The target was the 10 kDa chaperonin from a Phycisphaerae bacterium: MTSSRSSVKSIEVVEPLGDRVLVRKDEDRKVTKVGIHLPDKMEIPTLTGRIVAISAQVENDVDYPIQQYDKVLFNPKRSIPVDFEGDNRLFVIPVEDVVAVFRKED

The starting binder was an antibody Fv, numbered sequentially along each chain: VH: QVQLVQSGAEVKKPGASVKVSCKASGYTSTDDEISWVRQAPGQGLEWMGWIFLYIGVASYNQKLQGRVTMTTDTSTSTAYMELRSLRSDDTAVYYCARLFEPDFASFGYWGQGTLVTVSS VL: DIVMTQSPDSLAVSLGERATINCKSSQSLNLRGSAGNRVTWYQQKPGQPPKLLIYWASKRASGVPDRFSGSGSGTDFTLTISSLQAEDVAVYYCQSAWGTKRTFGQGTKLEIK

Predicted starting complex, target first:
């Protein structure tokens, strides 16, 4: 029987600590190759993503209405990338840098 | 169609470990998670934790932490749940389940279940 | 952790009559900035996995008959079957979702009287 251990991910639990959440950034949209002429500066790009994990502190805090898989807009300034095997879209961010949550109202 | 197919029934002795597999088909997104839920005979459902199938990030029910390990094999789209140090009260049907995409909160898709019997 | 408590543990209802199952959470499930509570109802028949009936406390999943309805908010939630059919004999579970955690009620067995 052939072992497939090289393809089996060894799981380290990525658990945000303190007032932090783990976000998986959305893939960048394809943009037109022409015409991103923004006003003078793009100092803080708008980033969106989905909540993957929530620290115990944030999860127990009723003032932060963040749920797993919420689509969020976040400020990446203080993000810490999680260089996980083959995936560079994971970031640990302070919860106050989650600036908006998108939810459907159906 | 999303399908979740689980490995077959197991009989184990106390103190042993069991590893249940769950092969996902009809869906290949790297953003998907697989949850594990168990049900002792004549009892209710107990959520055990989740793992993202393709990125290997997991979280466990605190009650089971230390005894449970979830892994994936991305080449076969298969999730695994291993429960160690088995006790007789771990006898249960073990389900894998996938979140219902409209709400990302409910389990909309379930495997057929795997009976694990721990007998002394 | 959130505890979900169902009542009654079992009930028997005549065909065509209304069945009502209640579920109470140990804390409010109201979510600031959201109109809906993340409460789910499942139906489970012997030897089968649970089947999703109701999500967001009150929305029916696709293919679920109109006789099933869910209601409630905060801590108190109800599943109603307006006209019981023979195929509705099952165990029913409520479930909360909060953060990354899911918690099931203990179940309610529904039988034909």
């Amino acid at each position: 029987m052939t072992s497939s251990r090289s393809s089996v991910k060894s799981i380290e639990v990525v658990e945000p600590l303190g007032d932090r959440v783990l976000v998986r950034k959305d893939e960048d949209r394809k943009v037109t190759k022409v015409g991103i002429h923004l006003p003078d500066k793009m100092e803080i790009p708008t980033l969106t993503g989905r909540i993957v994990a929530i620290s115990a502190q944030v999860e127990n805090d009723v003032d932060y209405p963040i749920q797993q898989y919420d689509k969020v807009l976040f400020n990446p300034k203080r993000s810490i990338p999680v260089d996980f095997e083959g995936d560079n879209r994971l970031f640990v961010i302070p919860v106050e840098d989650v600036v908006a949550v998108f939810r459907k109202e159906d | 169609q999303v399908q979740l197919v689980q490995s077959g029934a197991e009989v184990k002795k106390p103190g042993a470990s069991v590893k249940v597999s769950c092969k996902a088909s009809g869906y290949t997104s790297t953003d998907d998670e697989i949850s594990w839920v168990r049900q002792a005979p004549g009892q209710g459902l107990e959520w055990m934790g989740w793992i993202f199938l393709y990125i290997g990030v997991a979280s466990y029910n605190q009650k089971l932490q230390g005894r449970v390990t979830m892994t994936t094999d991305t080449s076969t789209s298969t999730a695994y749940m291993e429960l160690r140090s088995l006790r007789s009260d771990d006898t249960a049907v073990y389900y894998c389940a996938r979140l219902f995409e409209p709400d990302f909160a409910s389990f909309g898709y379930w495997g057929q279940g795997t009976l694990v019997t721990v007998s002394s | 952790d959130i505890v979900m408590t169902q009542s009654p543990d079992s009930l028997a209802v005549s065909l065509g009559e209304r069945a009502t199952i209640n579920c109470k959470s140990s804390q409010s499930l109201n979510l600031r900035g959201s109109a809906g509570n993340r409460v789910t109802w499942y139906q489970q028949k012997p030897g089968q996995p649970p089947k999703l009936l109701i999500y967001w406390a009150s929305k029916r999943a696709s293919g679920v008959p109109d006789r099933f309805s869910g209601s409630g908010s905060g801590t108190d939630f109800t599943l109603t079957i307006s006209s019981l059919q023979a195929e509705d004999v099952a165990v029913y579970y409520c479930q909360s979702a909060w953060g990354t955690k899911r918690t099931f009620g203990q179940g309610t067995k529904l039988e034909i009287k």

All structures and outcomes below were computational predictions, with none measured in an assay.

## Step 1

Light-chain G36I/G99K made for a better predicted binder and was carried forward. K99 kept the glycine's backbone hydrogen bonds to target Q67 and Q68, while its side chain lay against target I54 and E59 and hydrogen-bonded to the backbone of D61, Y64 and I66. I36 only grazed the target, and light-chain R32 lost its salt bridge to target D63. Lysine's long stem and charged tip plausibly suited this loop, although neither mutation was tested alone.

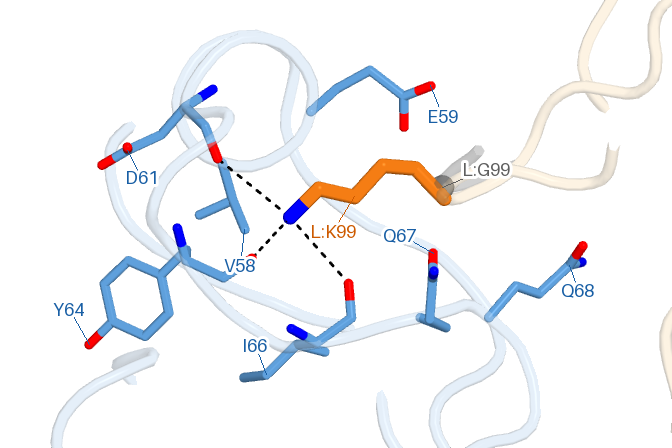
Light-chain G99K, with the old residue in gray, the new in orange, and target residues including E59, D61, Y64 and I66 in blue. Throughout, dashed lines are the polar contacts of just the one model drawn; some don't hold up in repeat predictions, and the text doesn't count them.

## Step 2

With heavy-chain G56Q and light-chain S34G, predicted binding stayed about level, and neither was kept. Q56 preserved a backbone hydrogen bond to target V14 and reached target F84, while G34 gave up marginal contacts with target R103 and E105. The effects were either small or offsetting.

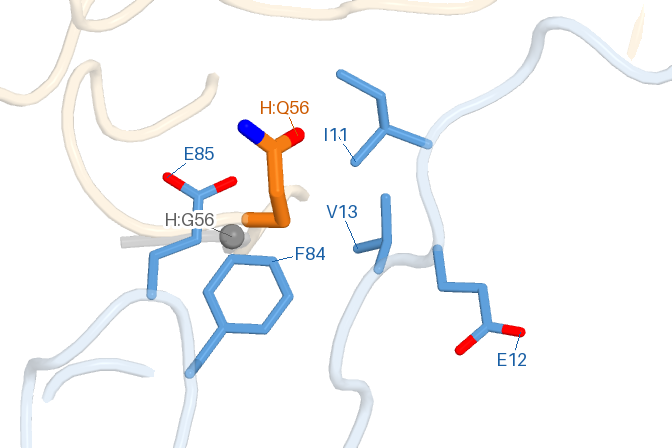
Heavy-chain G56Q with target I11, E12, V13, F84 and E85.

## Step 3

Relative to the best design so far, heavy-chain F104L weakened the predicted association and was discarded. The phenylalanine had rested against target R50 and Y69. Leucine may have lacked the reach to do so, but the variant could not be placed reliably on the target, leaving the cause uncertain.

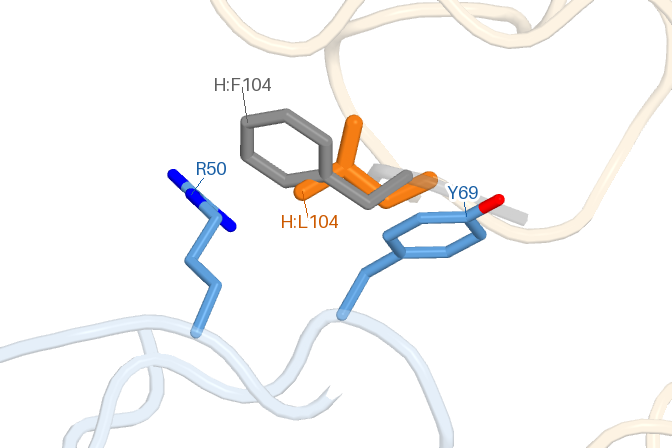
Heavy-chain F104L with target R50 and Y69.

## Step 4

The sequence containing heavy-chain W50A/Y54S was predicted to bind more loosely and was dropped. W50 had packed against target Q68, whereas alanine only brushed target Y69. S54 made a backbone hydrogen bond to target K9, which the tyrosine had scarcely touched. Losing the broad indole surface probably outweighed this and other gains.

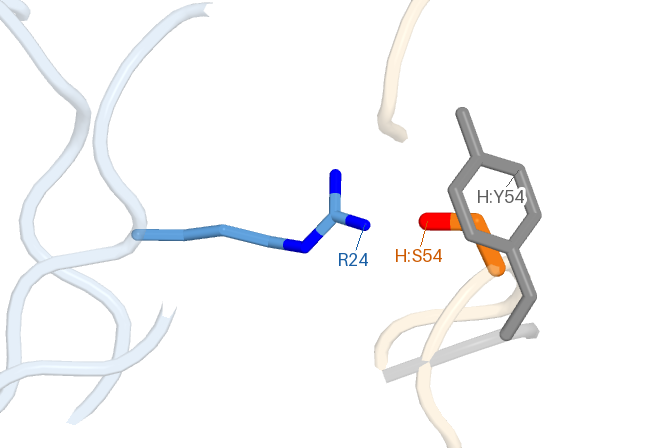
Heavy-chain Y54S with target R24, the old binder superimposed on the new pose.

## Step 5

Heavy-chain G56P gave a better modelled binder and was retained. Proline kept the backbone hydrogen bond to target V14 and added packing against V14 and F84. Glutamine had also reached target F84 in step 2 without net benefit, so the gain may have come from proline's compact ring or its stiffening of the loop.

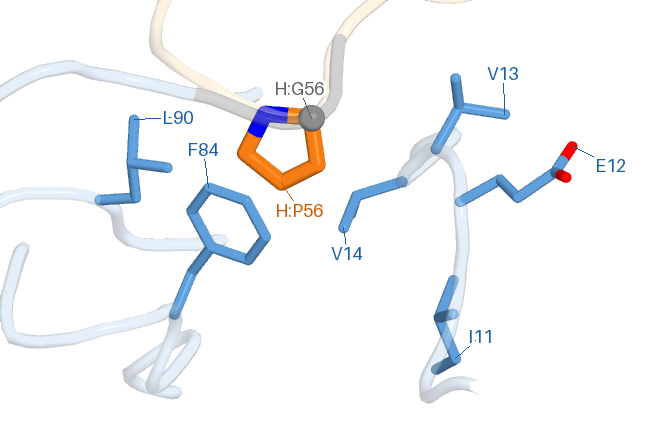
Heavy-chain G56P among target residues including V13, V14, F84 and L90.

## Step 6

When heavy-chain F52L and light-chain K99G were introduced, predicted binding went down, and both were rejected. L52 retained little of the ring's packing against target V52 and Y69. G99 made backbone hydrogen bonds but lost the lysine's side-chain contacts with target I54, V58, E59 and D61. Either loss could have explained the decline.

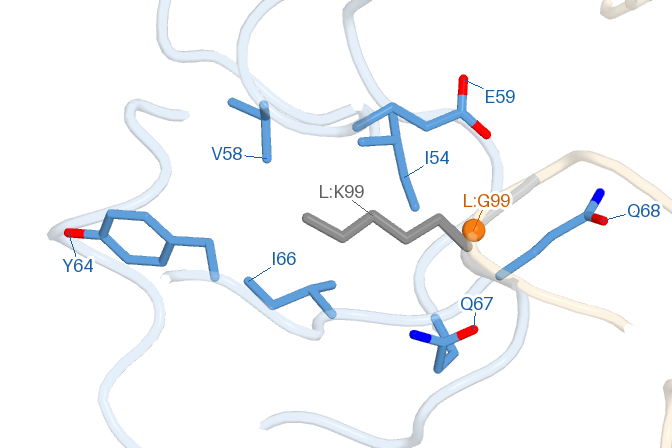
Light-chain K99G among target residues including I54, V58, E59 and Q67.

## Step 7

Light-chain L31T did not appreciably alter the computed association and was not adopted. Leucine had packed against target Q67 and R103, while threonine met target P65 and hydrogen-bonded to Q67. The exchange of some nonpolar surface for a polar bond appeared roughly even.

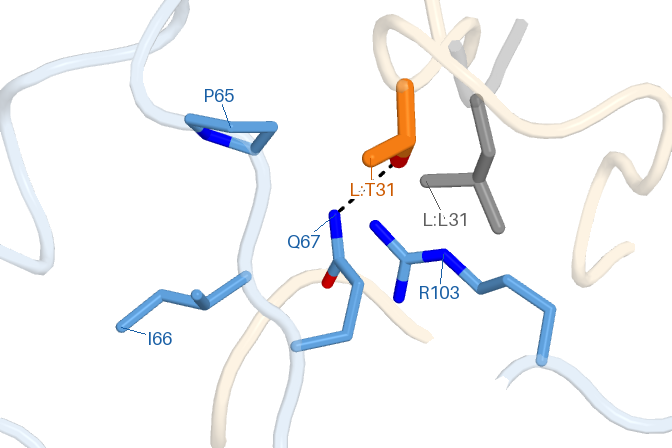
Light-chain L31T with target P65, I66, Q67 and R103.

## Step 8

The heavy-chain I55P/V57F variant bound more loosely in the prediction and was set aside. F57 touched target V14, L22, V52 and L90, where valine had met only L22, and P55 exchanged target D87 for F84 and R89. However, the binder shifted, losing hydrogen bonds from heavy-chain E33 to target Q68 and from heavy-chain P56 to target V14. The added bulk or the consecutive prolines may have displaced the loop.

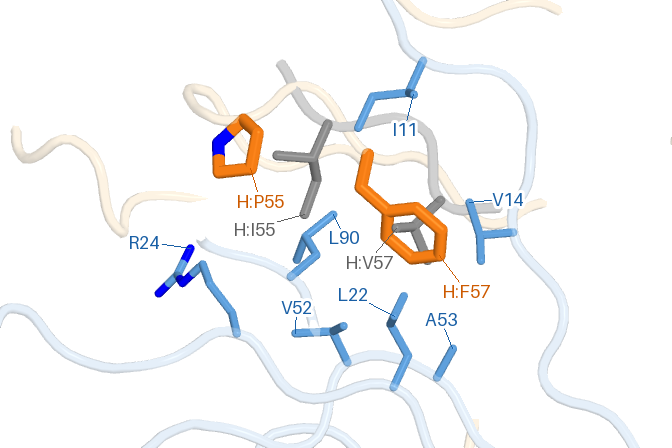
Heavy-chain I55P/V57F among target residues including V14, L22, V52 and L90.

## Step 9

Heavy-chain Y54M made for an essentially unchanged binder in the prediction, so tyrosine stayed. Both side chains merely skimmed target F84, suggesting that the position contributed little.

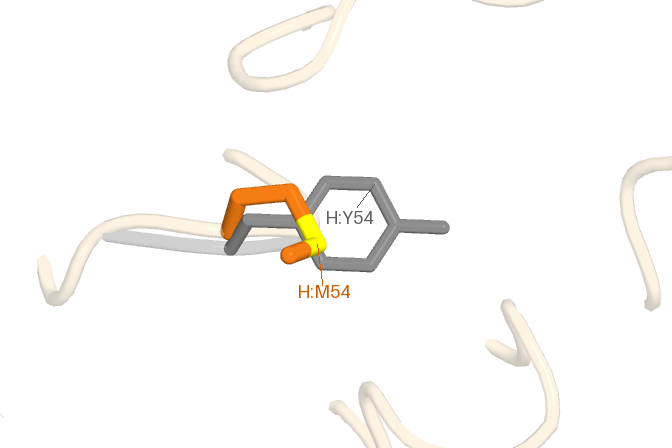
Heavy-chain Y54M, with no target residue close enough to be drawn.

## Step 10

With heavy-chain V57Q/A58K, expected binding fell, and the pair was discarded. Q57 added a hydrogen bond to the backbone of target V14, and K58 a salt bridge to target E12, while the earlier packing against target L22 and V13 persisted. Meanwhile, light-chain R32, W98 and K99 lost contacts with target R103, Q67 and V58, respectively. Those losses, or the cost of burying polar groups on a nonpolar patch, may have outweighed the new bonds.

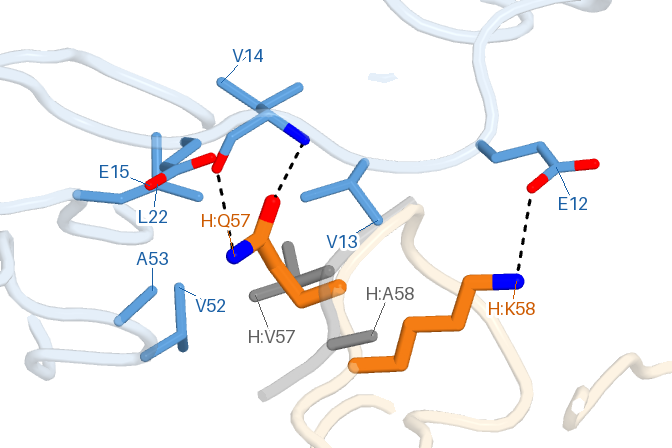
Heavy-chain V57Q/A58K among target residues including E12, V13, V14 and L22.

## Step 11

Compared with the best design so far, heavy-chain L99I left the modelled association about the same and was not kept. Both isomers packed against target Y69, which seemed to accept either branching pattern.

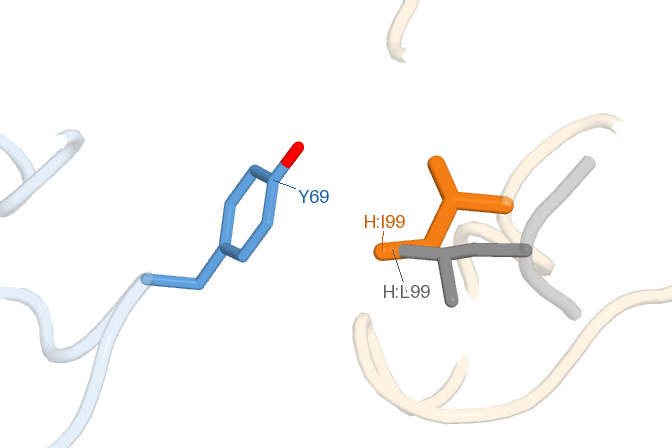
Heavy-chain L99I with target Y69.

## Step 12

The sequence containing heavy-chain F104M and light-chain L31I was predicted to bind more tightly and became the best design so far. M104 still met target Y69, and I31 still met target Q67 and R103, so the contacts did not explain the gain. Flexible methionine may have fitted where leucine had not in step 3, but neither mutation could be credited separately.

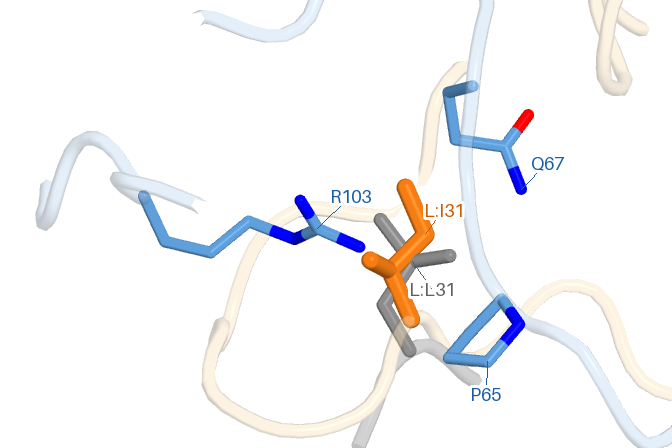
Light-chain L31I with target P65, Q67 and R103.

## Step 13

Heavy-chain I55L/A105T produced a worse predicted binder and was rejected. Position 55 moved from target D87 and L90 to R24, and heavy-chain E33 lost its packing against target Y69. Position 105 made no consistent contact before or after, so any effect of threonine was presumably indirect.

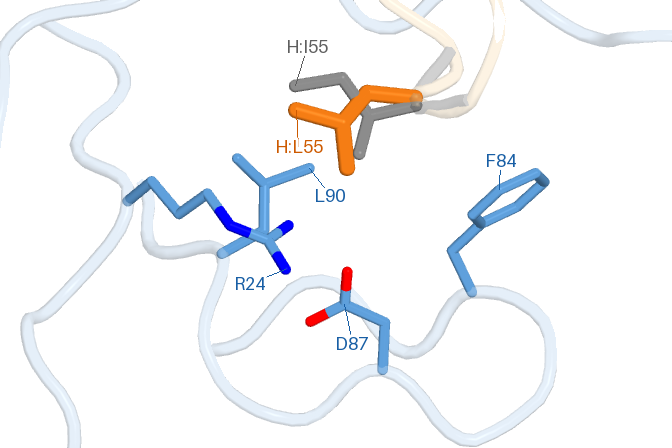
Heavy-chain I55L with target R24, F84, D87 and L90.

## Step 14

After heavy-chain Y54K/I55L, computed binding stayed put, and the pair was not retained. L55 again switched to target R24, while K54, like tyrosine, only grazed target F84. This suggested that A105T had contributed to the previous decline, unless K54 compensated for leucine here.

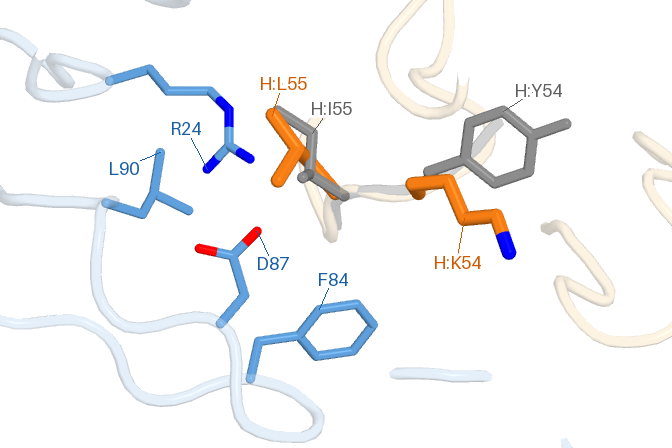
Heavy-chain Y54K/I55L with target R24, F84, D87 and L90.

## Step 15

Heavy-chain P56F with light-chain K99T greatly weakened the predicted association, and both were discarded. F56 packed against target I11 and F84 but lost the backbone hydrogen bond to V14. T99 hydrogen-bonded to target E59 but was apparently too short to reach the backbone of V58, D61 and Y64. Heavy-chain E33 and M104 also lost contacts with target Q68 and Y69, respectively. Disturbing two anchors at once may have accounted for the size of the drop.

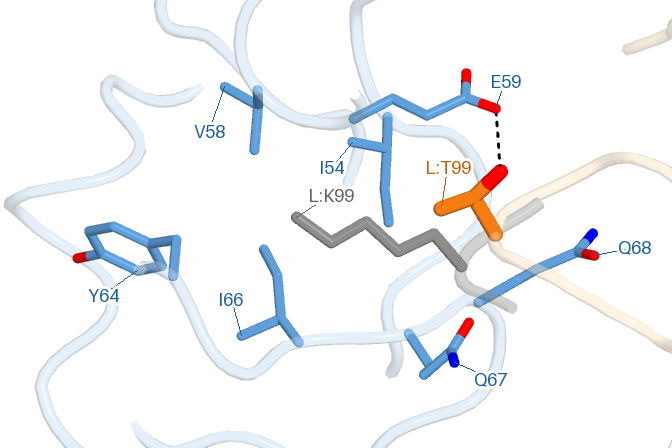
Light-chain K99T among target residues including I54, V58, E59 and Y64.

## Step 16

The heavy-chain F52W variant was computed to bind more loosely and was dropped. Tryptophan kept the packing against target V52 and Y69, reached R24 and hydrogen-bonded to Y69. These contacts did not explain the decline, although the larger ring may have crowded the site.

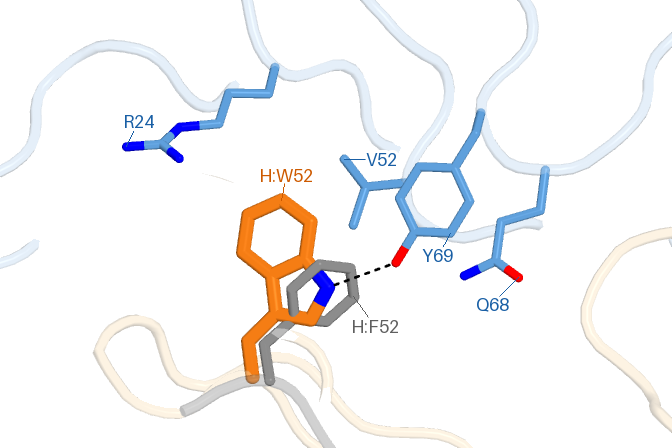
Heavy-chain F52W with target R24, V52, Q68 and Y69.

## Step 17

Heavy-chain Y54R gave a binder of similar predicted strength and was not adopted. Arginine, like tyrosine, scarcely touched target F84, again consistent with a peripheral position.

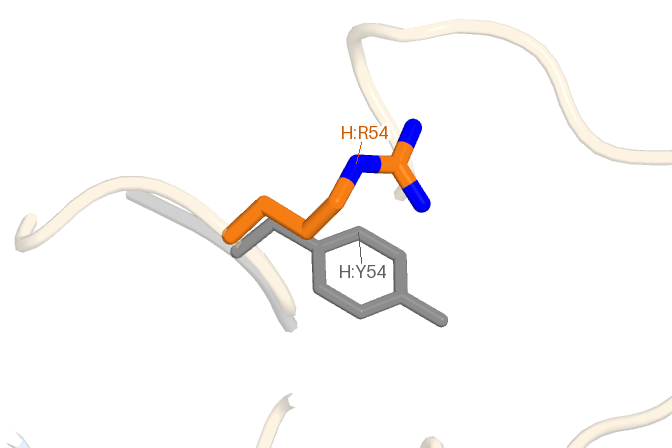
Heavy-chain Y54R, with no target residue near enough to be shown.

## Final design

The best design overall came from step 12 and combined heavy-chain G56P/F104M with light-chain L31I/G36I/G99K: VH: QVQLVQSGAEVKKPGASVKVSCKASGYTSTDDEISWVRQAPGQGLEWMGWIFLYIPVASYNQKLQGRVTMTTDTSTSTAYMELRSLRSDDTAVYYCARLFEPDMASFGYWGQGTLVTVSS VL: DIVMTQSPDSLAVSLGERATINCKSSQSLNIRGSAINRVTWYQQKPGQPPKLLIYWASKRASGVPDRFSGSGSGTDFTLTISSLQAEDVAVYYCQSAWKTKRTFGQGTKLEIK

It was predicted to bind far better than the starting design, with moderate confidence in the modelled interface.

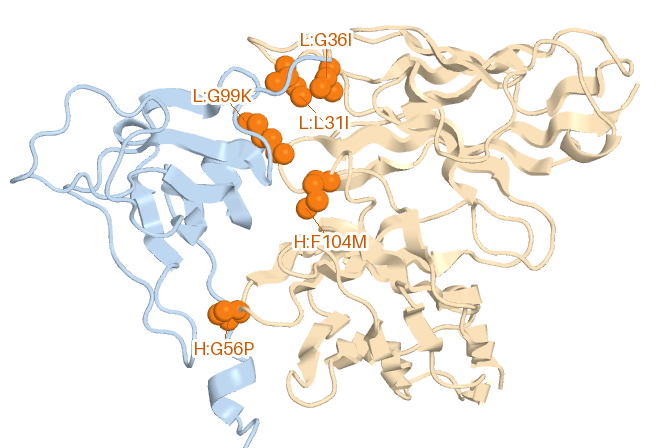
The final complex, with the target in pale blue, the binder in pale orange and side chains that differ from the start as orange spheres.

## What the predictions favored

On the light chain, the predictions favored a long hydrogen-bond donor, lysine, at position 99, reaching the backbone of target V58, D61 and Y64. Both variants that shortened it fared worse, though each carried a second mutation. Light-chain I31 packed against target Q67 and R103, while the unvaried light-chain R38 and T100 bonded to target D70 and E59, respectively.

On the heavy chain, they favored hydrophobic side chains around target V52, Q68 and Y69: W50, F52, leucine or isoleucine at 99, and M104, supported by hydrogen bonds from E33. Near target V14, L22, F84 and L90, they favored heavy-chain P56 flanked by modest aliphatic residues. Heavy-chain position 54 tolerated aromatic, aliphatic and basic side chains.

The heavy-chain mutations most clearly disfavored were F52W and F104L, each tested alone. Paired mutations also argued against shrinking heavy-chain 50 or 52, placing aromatic rings at 56 or 57, or making 57 and 58 polar. Additional contacts did not reliably improve predicted binding, particularly when existing hydrogen bonds to the target's backbone were lost.